# Editing a minibinder against McbR

The target is the HTH-type transcriptional regulator McbR from Streptomyces smaragdinus.

Target sequence: MVTMSDAVAMPYVALTKTEIAYKIIRKDIVEGVLRPGMIIDQEALAVRLGLSTTPVREALRLLESEDLVISRRHRNTVVAPLDLEQLKDTYNVRMELDPKAVALGARVATPEQRKEIKKLLVLAEMDQTPVEGLHSNRAMHRAMYSSCGNAVLVQILDNLWDRCDRYRVATLRDEEQVKVAIDEHRLIVDAFVAGESEEAARLMLEHVSASFERIDHSAIDADG

Starting binder sequence: MKSRSERLREIMRRREIAYFARVFLNAVRFLKDKGDKLSDEVKELAVDIKEDAFQQIVERLRQ

Co-folded model of the target and the binder:
């Protein structure tokens, strides 16, 4: 039997070439640098990243398993088009799971987790751009649902949130909608921190539902 | 000369520094523009955000 040495640790910066390529390309897709339907030139990406095409291709396969890219029969890879039906199905599941995770988190979060969540709410109020808003909003919600103590639920919610990221960027450009969302976040965080689990869950359900309605569905259908 | 792995890690480090620099500047702006209107708790949290961002920049510059 062959065993690996326990002396090897995963330091903060020891990501593989595939993992780094994946993170960079994924960020570009979510933030709209690589737009829906855009053809992905694997060789140009490899040159830009200073990598061979192998880790780029591997990263693209990971992104395909997340429905962020589509491999075409004739070897072109494209950024997946927006899909309103998939988005609706994703939000239907989130409306069941996000409130339950927030309720659990509100009961069991440590004082340190509660302070971090309050800090992330303040960070979100500092945002100057839609991309900053996407990042801070995701971090704040993740801090709440990851406090639930159920690693399986956290992994499921991470995946569902990842599917929604690129749809949410456009709503973050609407200043009125951002102000409404900030007010909704304050109410949720106040209930969460106070341990009011049923109220936090109710507010989260209303927030997730309203967030879906704020996405411009007609723009998604026009691409479909 | 740097390997492709080292160059890629450098790209990631630079992106992280840029992010924390924006957080730092946003926190400075927030405290300057709204400081008198903030509760003591919110002000303290904003200061924590600013200082944390600065520390994250320093940590990455030492690499």
């Amino acid at each position: 039997m062959v065993t690996m040495s326990d002396a090897v640790a995963m330091p903060y910066v020891a990501l593989t070439k595939t993992e780094i390529a994946y993170k960079i390309i994924r960020k570009d897709i979510v933030e709209g640098v690589l737009r829906p339907g855009m053809i992905i030139d694997q060789e140009a990406l490899a040159v830009r990243l200073g990598l061979s095409t192998t880790p780029v291709r591997e990263a693209l396969r990971l992104l395909e398993s997340e429905d962020l890219v589509i491999s075409r029969r004739h070897r072109n890879t494209v950024v997946a088009p927006l899909d309103l039906e998939q988005l609706k199905d994703t939000y239907n599941v989130r409306m069941e799971l996000d409130p339950k995770a927030v309720a659990l988190g509100a009961r069991v979060a440590t004082p340190e987790q509660r302070k971090e969540i309050k800090k992330l709410l303040v960070l979100a109020e500092m945002d100057q751009t839609p991309v900053e808003g996407l990042h801070s909003n995701r971090a704040m919600h993740r801090a709440m649902y990851s406090s639930c103590g159920n690693a399986v639920l956290v992994q499921i919610l991470d995946n569902l949130w990842d599917r929604c990221d690129r749809y949410r960027v456009a709503t973050l450009r609407d200043e009125e909608q951002v102000k409404v969302a900030i007010d909704e976040h304050r109410l949720i965080v106040d209930a969460f921190v106070a341990g009011e689990s049923e109220e936090a869950a109710r507010l989260m359900l209303e927030h997730v539902s309203a967030s879906f309605e704020r996405i411009d569905h007609s723009a998604i259908d026009a691409d479909g | 000369m740097k390997s492709r792995s080292e160059r890629l890690r450098e790209i990631m480090r630079r992106r992280e520094i840029a992010y924390f620099a924006r957080v730092f500047l946003n926190a400075v702006r927030f405290l300057k523009d709204k400081g008198d209107k903030l509760s003591d708790e919110v002000k303290e949290l904003a200061v924590d955000i600013k200082e944390d961002a600065f520390q994250q920049i320093v940590e990455r510059l030492r690499q």

Every structure and every change in binding described here comes from computation, not from measurement.

## 1. E41A

The starting design is the first template, meaning the best design so far. What happens when its second helix receives E41A?

Prediction: The variant is a far poorer predicted binder. Binder E41 lies against target K118 and forms a salt bridge with it. Alanine has neither the charge nor the reach to do this, and the variant cannot be placed reliably on the target. The charge pair probably helps anchor helix 2, and E41 stays.

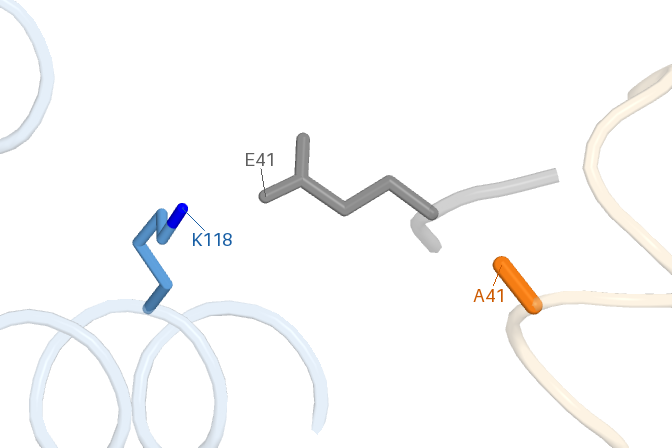
E41A overlaid on the template's pose, with the old side chain gray, the new one orange and target K118 blue. Dashes in these pictures mark polar contacts in a single prediction; the text follows the consensus of the predictions, so the two can differ.

## 2. N26L and I49E

How does the binder fare with N26L in helix 1 and I49E in helix 2?

Prediction: The pair is predicted to be very damaging. Binder N26 hydrogen-bonds to target E132, while binder I49 sits among target K119, V122, L123 and M126. Leucine cannot make that hydrogen bond, and glutamate brings a charge to a largely nonpolar patch. Either could explain why no dependable pose emerges, and neither is kept.

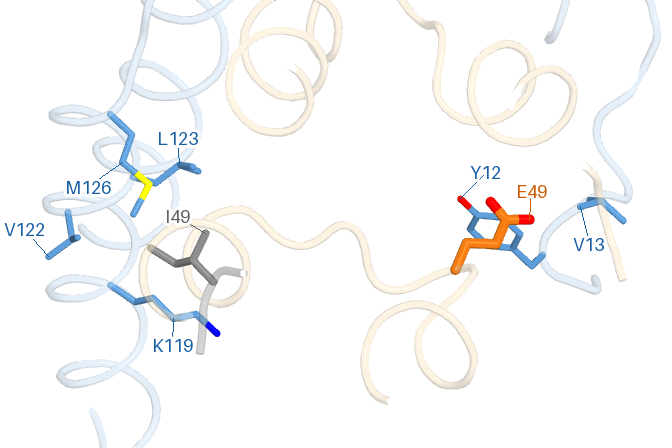
I49E overlaid on the template's pose, with target K119, V122, L123 and M126.

## 3. L8M and R22T

What follows from making L8M and R22T together in helix 1?

Prediction: The edits are predicted to be tolerated, with no real gain, so the template stands. Binder L8 touches target K17, I20 and L51; methionine keeps the last two and adds I24 and L49. Binder T22 still touches target E132 but lacks arginine's salt bridge, and binder F30 loses target V122. The bridge may be dispensable, or the new nonpolar contacts may offset its loss.

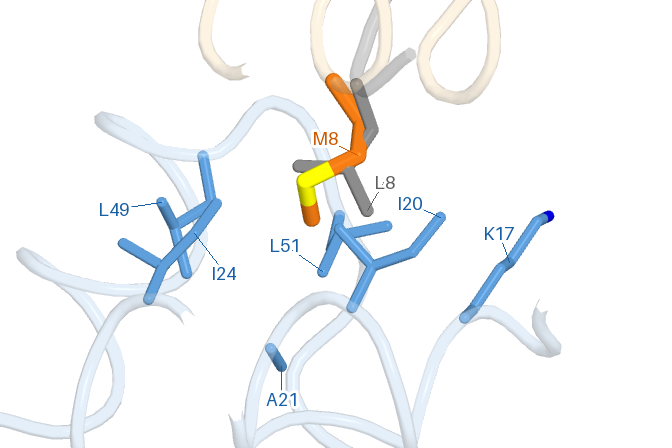
L8M with target K17, I20, I24, L49 and L51.

## 4. N26H and I49D

How does a variant with N26H and I49D compare with the template?

Prediction: It is far inferior by the score and is dropped. No trustworthy pose shows where the new side chains go. Aspartate probably suits the nonpolar surface of target V122, L123 and M126 poorly, since burying a carboxylate costs it its surrounding water. Histidine may also fail to reproduce asparagine's hydrogen bond to target E132, so the blame cannot be assigned.

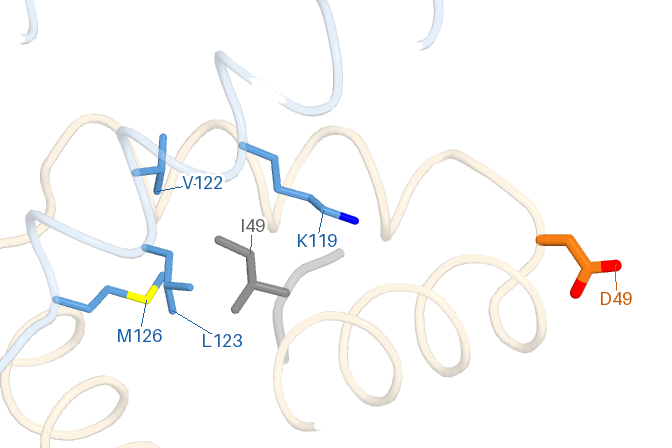
I49D superimposed on the template's pose, with target K119, V122, L123 and M126.

## 5. E16L

What does E16L, in helix 1, do on its own?

Prediction: It makes a much poorer predicted binder. Binder E16 hydrogen-bonds to target Y12, whereas leucine's side chain has no polar group, and the variant's placement becomes uncertain. This suggests that the position prefers a polar or acidic residue, though that particular bond need not be the reason. The template is unchanged.

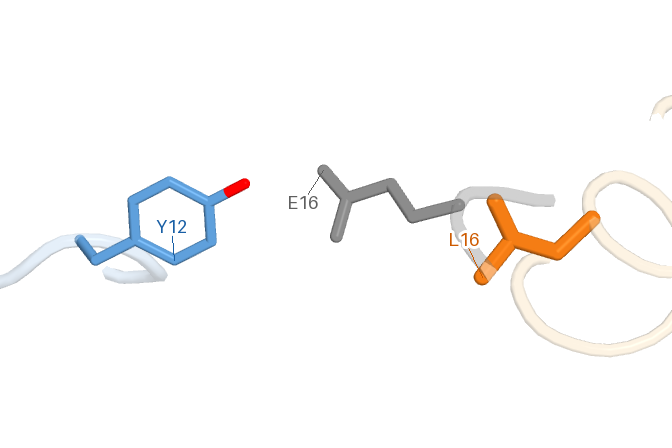
E16L overlaid on the template's pose, with target Y12.

## 6. L45F

What is the effect of L45F in helix 2?

Prediction: This variant is a better predicted binder and becomes the template. Phenylalanine meets the same target residues as leucine: K115, K118, K119 and V122. Its broad ring may cover the valine and the hydrocarbon stems of the lysines more fully. In helix 1, binder L8 and I11 also gain contact with target L49, so some of the benefit may arise away from the edit.

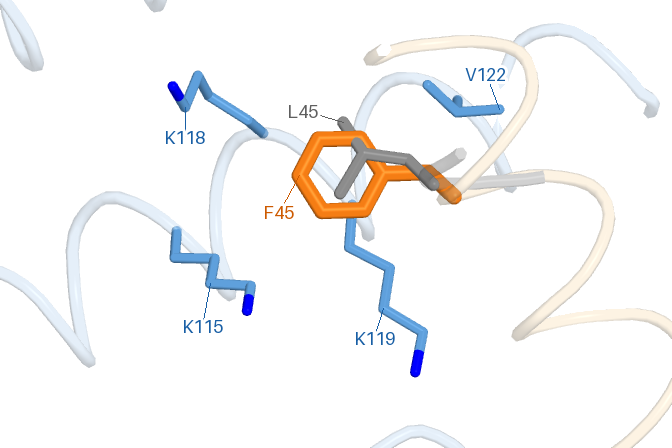
L45F with target K115, K118, K119 and V122.

## 7. L8A and M12L

With F45 in place, how do L8A and M12L in helix 1 fare?

Prediction: Together they are predicted to be advantageous, and both are carried forward. Binder L8 rests on target I20, I24, L49 and L51; alanine keeps the L51 contact and forms a backbone-to-backbone hydrogen bond with L49. Binder residue 12 stays on target I20 and trades I24 for K23. Binder R7 now reaches target L49 and G50, and binder R9 reaches target I20. A smaller residue 8 may let the helix settle closer, although neither edit is tested alone.

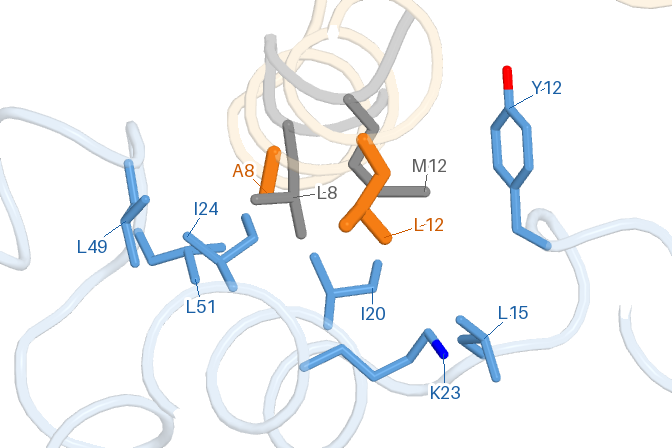
L8A and M12L with target I20, K23, I24, L49 and L51.

## 8. N26H

What happens when N26H is the only edit to this template?

Prediction: The edit is predicted to be severely damaging, so N26 stays. The hydrogen bond to target E132 disappears, the binder shifts, and histidine merely grazes target V13. Although histidine can donate hydrogen bonds, its ring probably lacks the fit of asparagine's compact amide here. This edit could be enough to explain variant 4, which leaves the cost of a charge at binder position 49 unsettled.

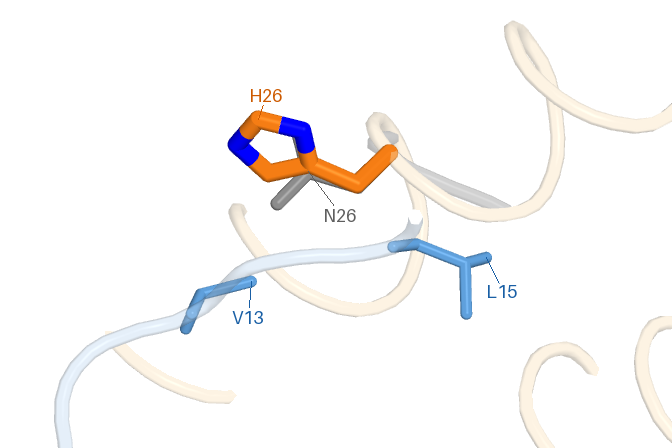
N26H with target V13 and L15, the template binder overlaid on the variant's pose.

## 9. L12M and F30V

How does the design respond to L12M and F30V, both in helix 1?

Prediction: A far poorer predicted binder results, and neither edit is kept. In the template, binder L12 touches target I20 and K23, and binder F30 covers target V122 and M126. The variant has no convincing placement. Since earlier templates accommodate methionine at 12, suspicion falls on valine being too short to replace the ring, but that edit is not isolated.

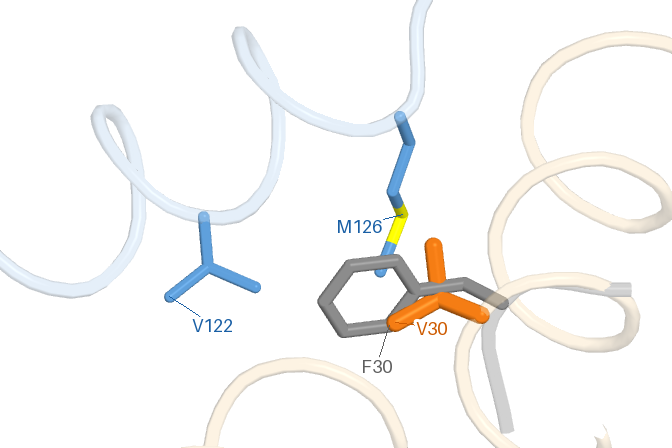
F30V superimposed on the template's pose, with target V122 and M126.

## 10. R15Q and E16D

What comes of the neighboring helix 1 edits R15Q and E16D?

Prediction: The variant is superior by the score and takes over as template. Binder R15 forms a salt bridge with target D28 and a hydrogen bond to the backbone of I24, but lies near the like charge of target R48. Neutral glutamine rests against target K27 instead, which may relieve repulsion.

Binder E16 has no stable contact in this template, whereas the shorter aspartate hydrogen-bonds to target Y12 and touches V2. Target Y12 also gains a contact from binder L12 and a hydrogen bond to its backbone from binder R9, while binder F20 meets target V2. Either edit, or both, could be responsible.

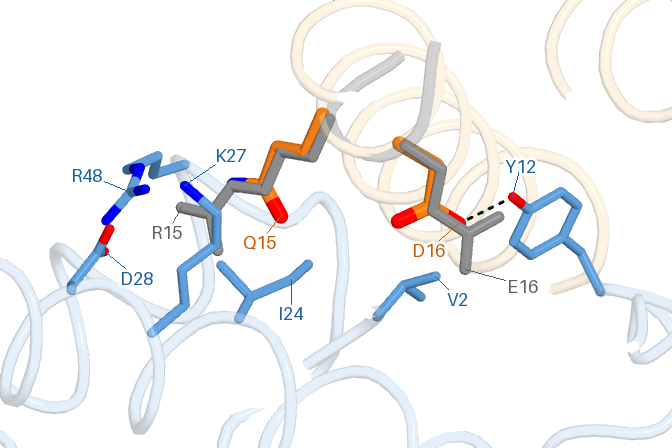
R15Q and E16D with target V2, Y12, I24, K27, D28 and R48.

## 11. S5N and Q56K

Where do S5N in helix 1 and Q56K in helix 2 leave the design?

Prediction: It is about level by the score, and the template stays. Asparagine touches target K17 as serine does, while lysine gives up glutamine's faint contact with target A7. Binder R9 gains a hydrogen bond to the backbone of target L15, but binder Q63 loses its bond to the backbone of target Y12, and binder F20 leaves target V2. These changes may be minor or may cancel.

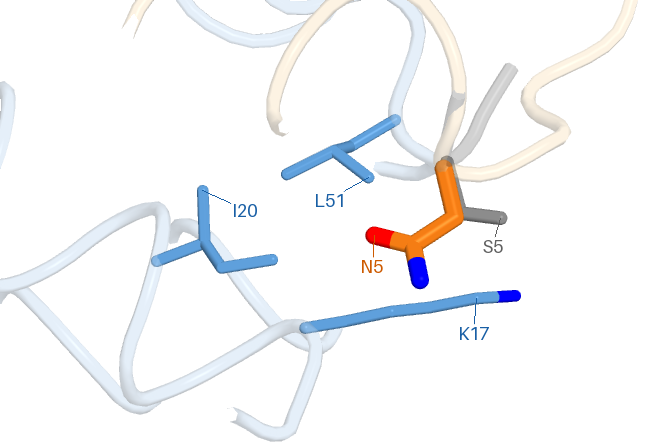
S5N with target K17, I20 and L51.

## 12. S5N and R7K

What if S5N is paired with R7K, also in helix 1?

Prediction: The result is neither a better nor a poorer predicted binder, and it is not adopted. Binder N5 again touches target K17. Like arginine, binder K7 hydrogen-bonds to the backbone of target V47 and lies along L49 and G50. It also touches target R48 and bonds to its backbone, with no evident benefit. Either long, positive side chain seems able to serve these backbone carbonyls.

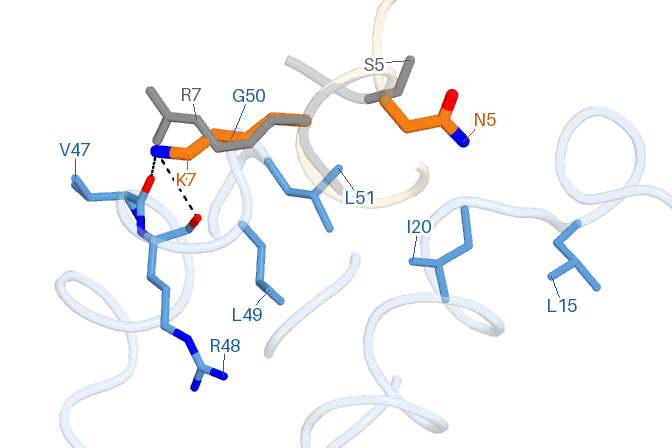
R7K and S5N with target V47, R48, L49, G50 and L51.

## 13. R4H and A8E

How do R4H and A8E, early in helix 1, affect the design?

Prediction: By the score, the variant is far inferior and is set aside. Binder R4 only brushes target residues 49 to 52, and histidine makes no lasting contact. Glutamate at binder position 8 keeps the backbone hydrogen bond with target L49 and touches I20 and L51, but loses alanine's packing against L49. Binder F20 also loses target V2.

These modest changes hardly explain so large a drop. Since leucine and methionine both fit at 8, charge among nonpolar neighbors is a likelier cause than size, though R4H may contribute.

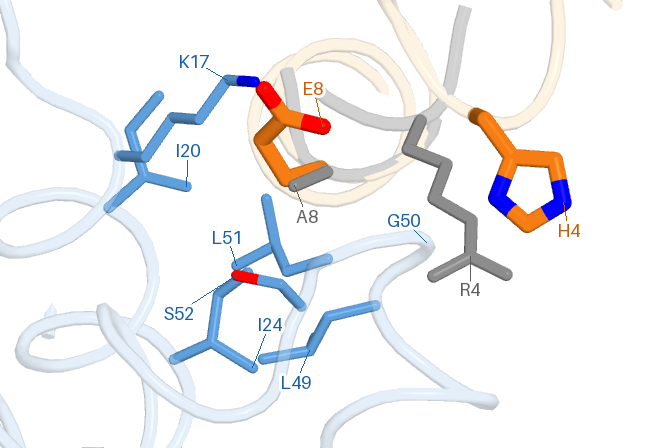
A8E and R4H with target I20, L49, G50, L51 and S52.

## 14. Q56E and E59D

What do Q56E and E59D do late in helix 2?

Prediction: They are predicted to be tolerated, without displacing the template. Binder Q56 skims target A7 and binder E59 touches target A9, whereas neither replacement holds a contact. Binder D16 adds packing against target Y12, and binder F20 parts from target V2. The lost contacts appear to contribute little.

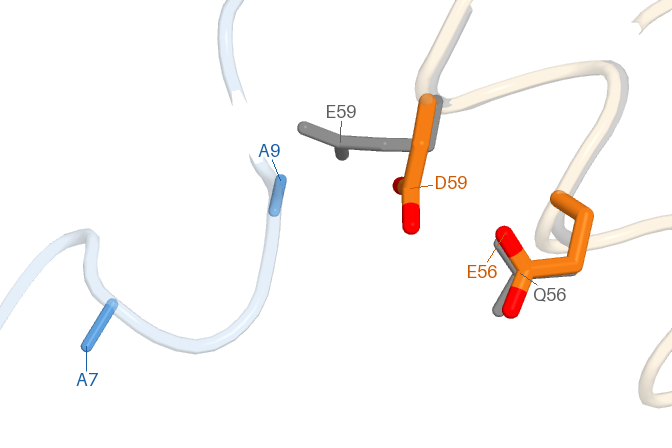
Q56E and E59D with target A7 and A9.

## 15. A27S and Q56E

How does A27S in helix 1 combine with Q56E?

Prediction: The variant is a comparable predicted binder, so the template is retained. Serine, nearly as small as alanine, preserves the contact with target M126, suggesting room for a hydroxyl. Binder E56 again lacks the light touch on target A7, while binder D16 gains packing on target Y12 and binder F20 loses target V2.

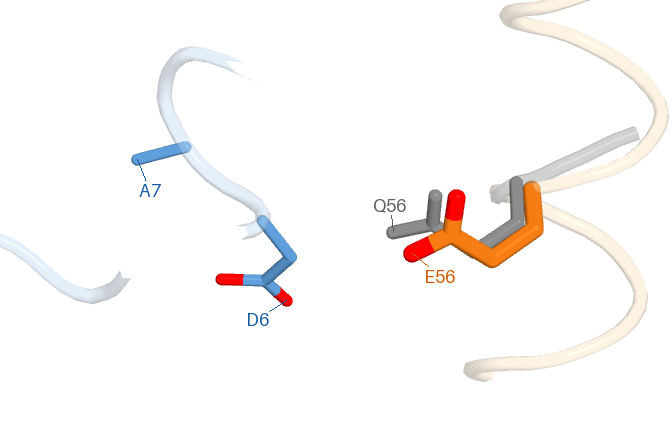
Q56E with target D6 and A7.

## 16. Q15A and F45Y

What is the outcome of Q15A in helix 1 with F45Y in helix 2?

Prediction: The score is essentially unchanged, and neither edit is taken up. Alanine scarcely reaches target K27, on which glutamine rests. Tyrosine keeps phenylalanine's contacts with target K118, K119 and V122 but loses K115, and binder V23 gains target L123. Either ring appears acceptable at 45, and glutamine's own contact at 15 may matter little.

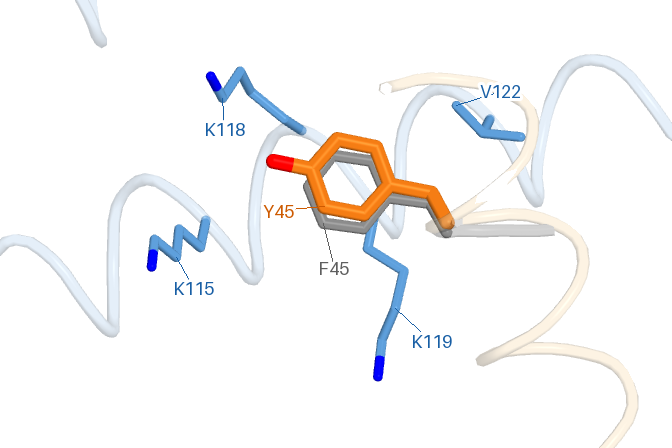
F45Y with target K115, K118, K119 and V122.

## The resulting design

The best design overall is variant 10, carrying L8A, M12L, R15Q, E16D and L45F. It is a far better predicted binder than the starting design, and its interface is modelled with confidence.

Final sequence: MKSRSERAREILRRQDIAYFARVFLNAVRFLKDKGDKLSDEVKEFAVDIKEDAFQQIVERLRQ

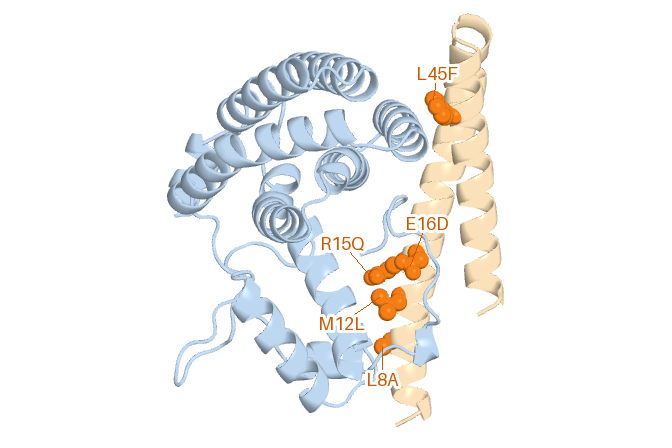
The final complex, with the target pale blue, the binder pale orange and the side chains that differ from the start as orange spheres.

## What McbR wants from a binder

The predictions favor nonpolar cover for target V122, L123 and M126, supplied by binder F30, I49 and an aromatic ring at 45. Polar partners flank this patch: binder E41 pairs with target K118, and binder N26 with target E132. Both are supported by single edits.

Along helix 1, the predictions favor alanine at 8 together with leucine at 12, a long positive side chain at 7, and a neutral residue at 15 together with aspartate at 16, facing target Y12. Binder positions 5, 56 and 59 accept the polar replacements tried.

The clearest edits to avoid are E41A, E16L and N26H. Acidic residues at binder positions 8 or 49 and a small side chain at 30 also look unfavorable, though that evidence comes only from paired edits.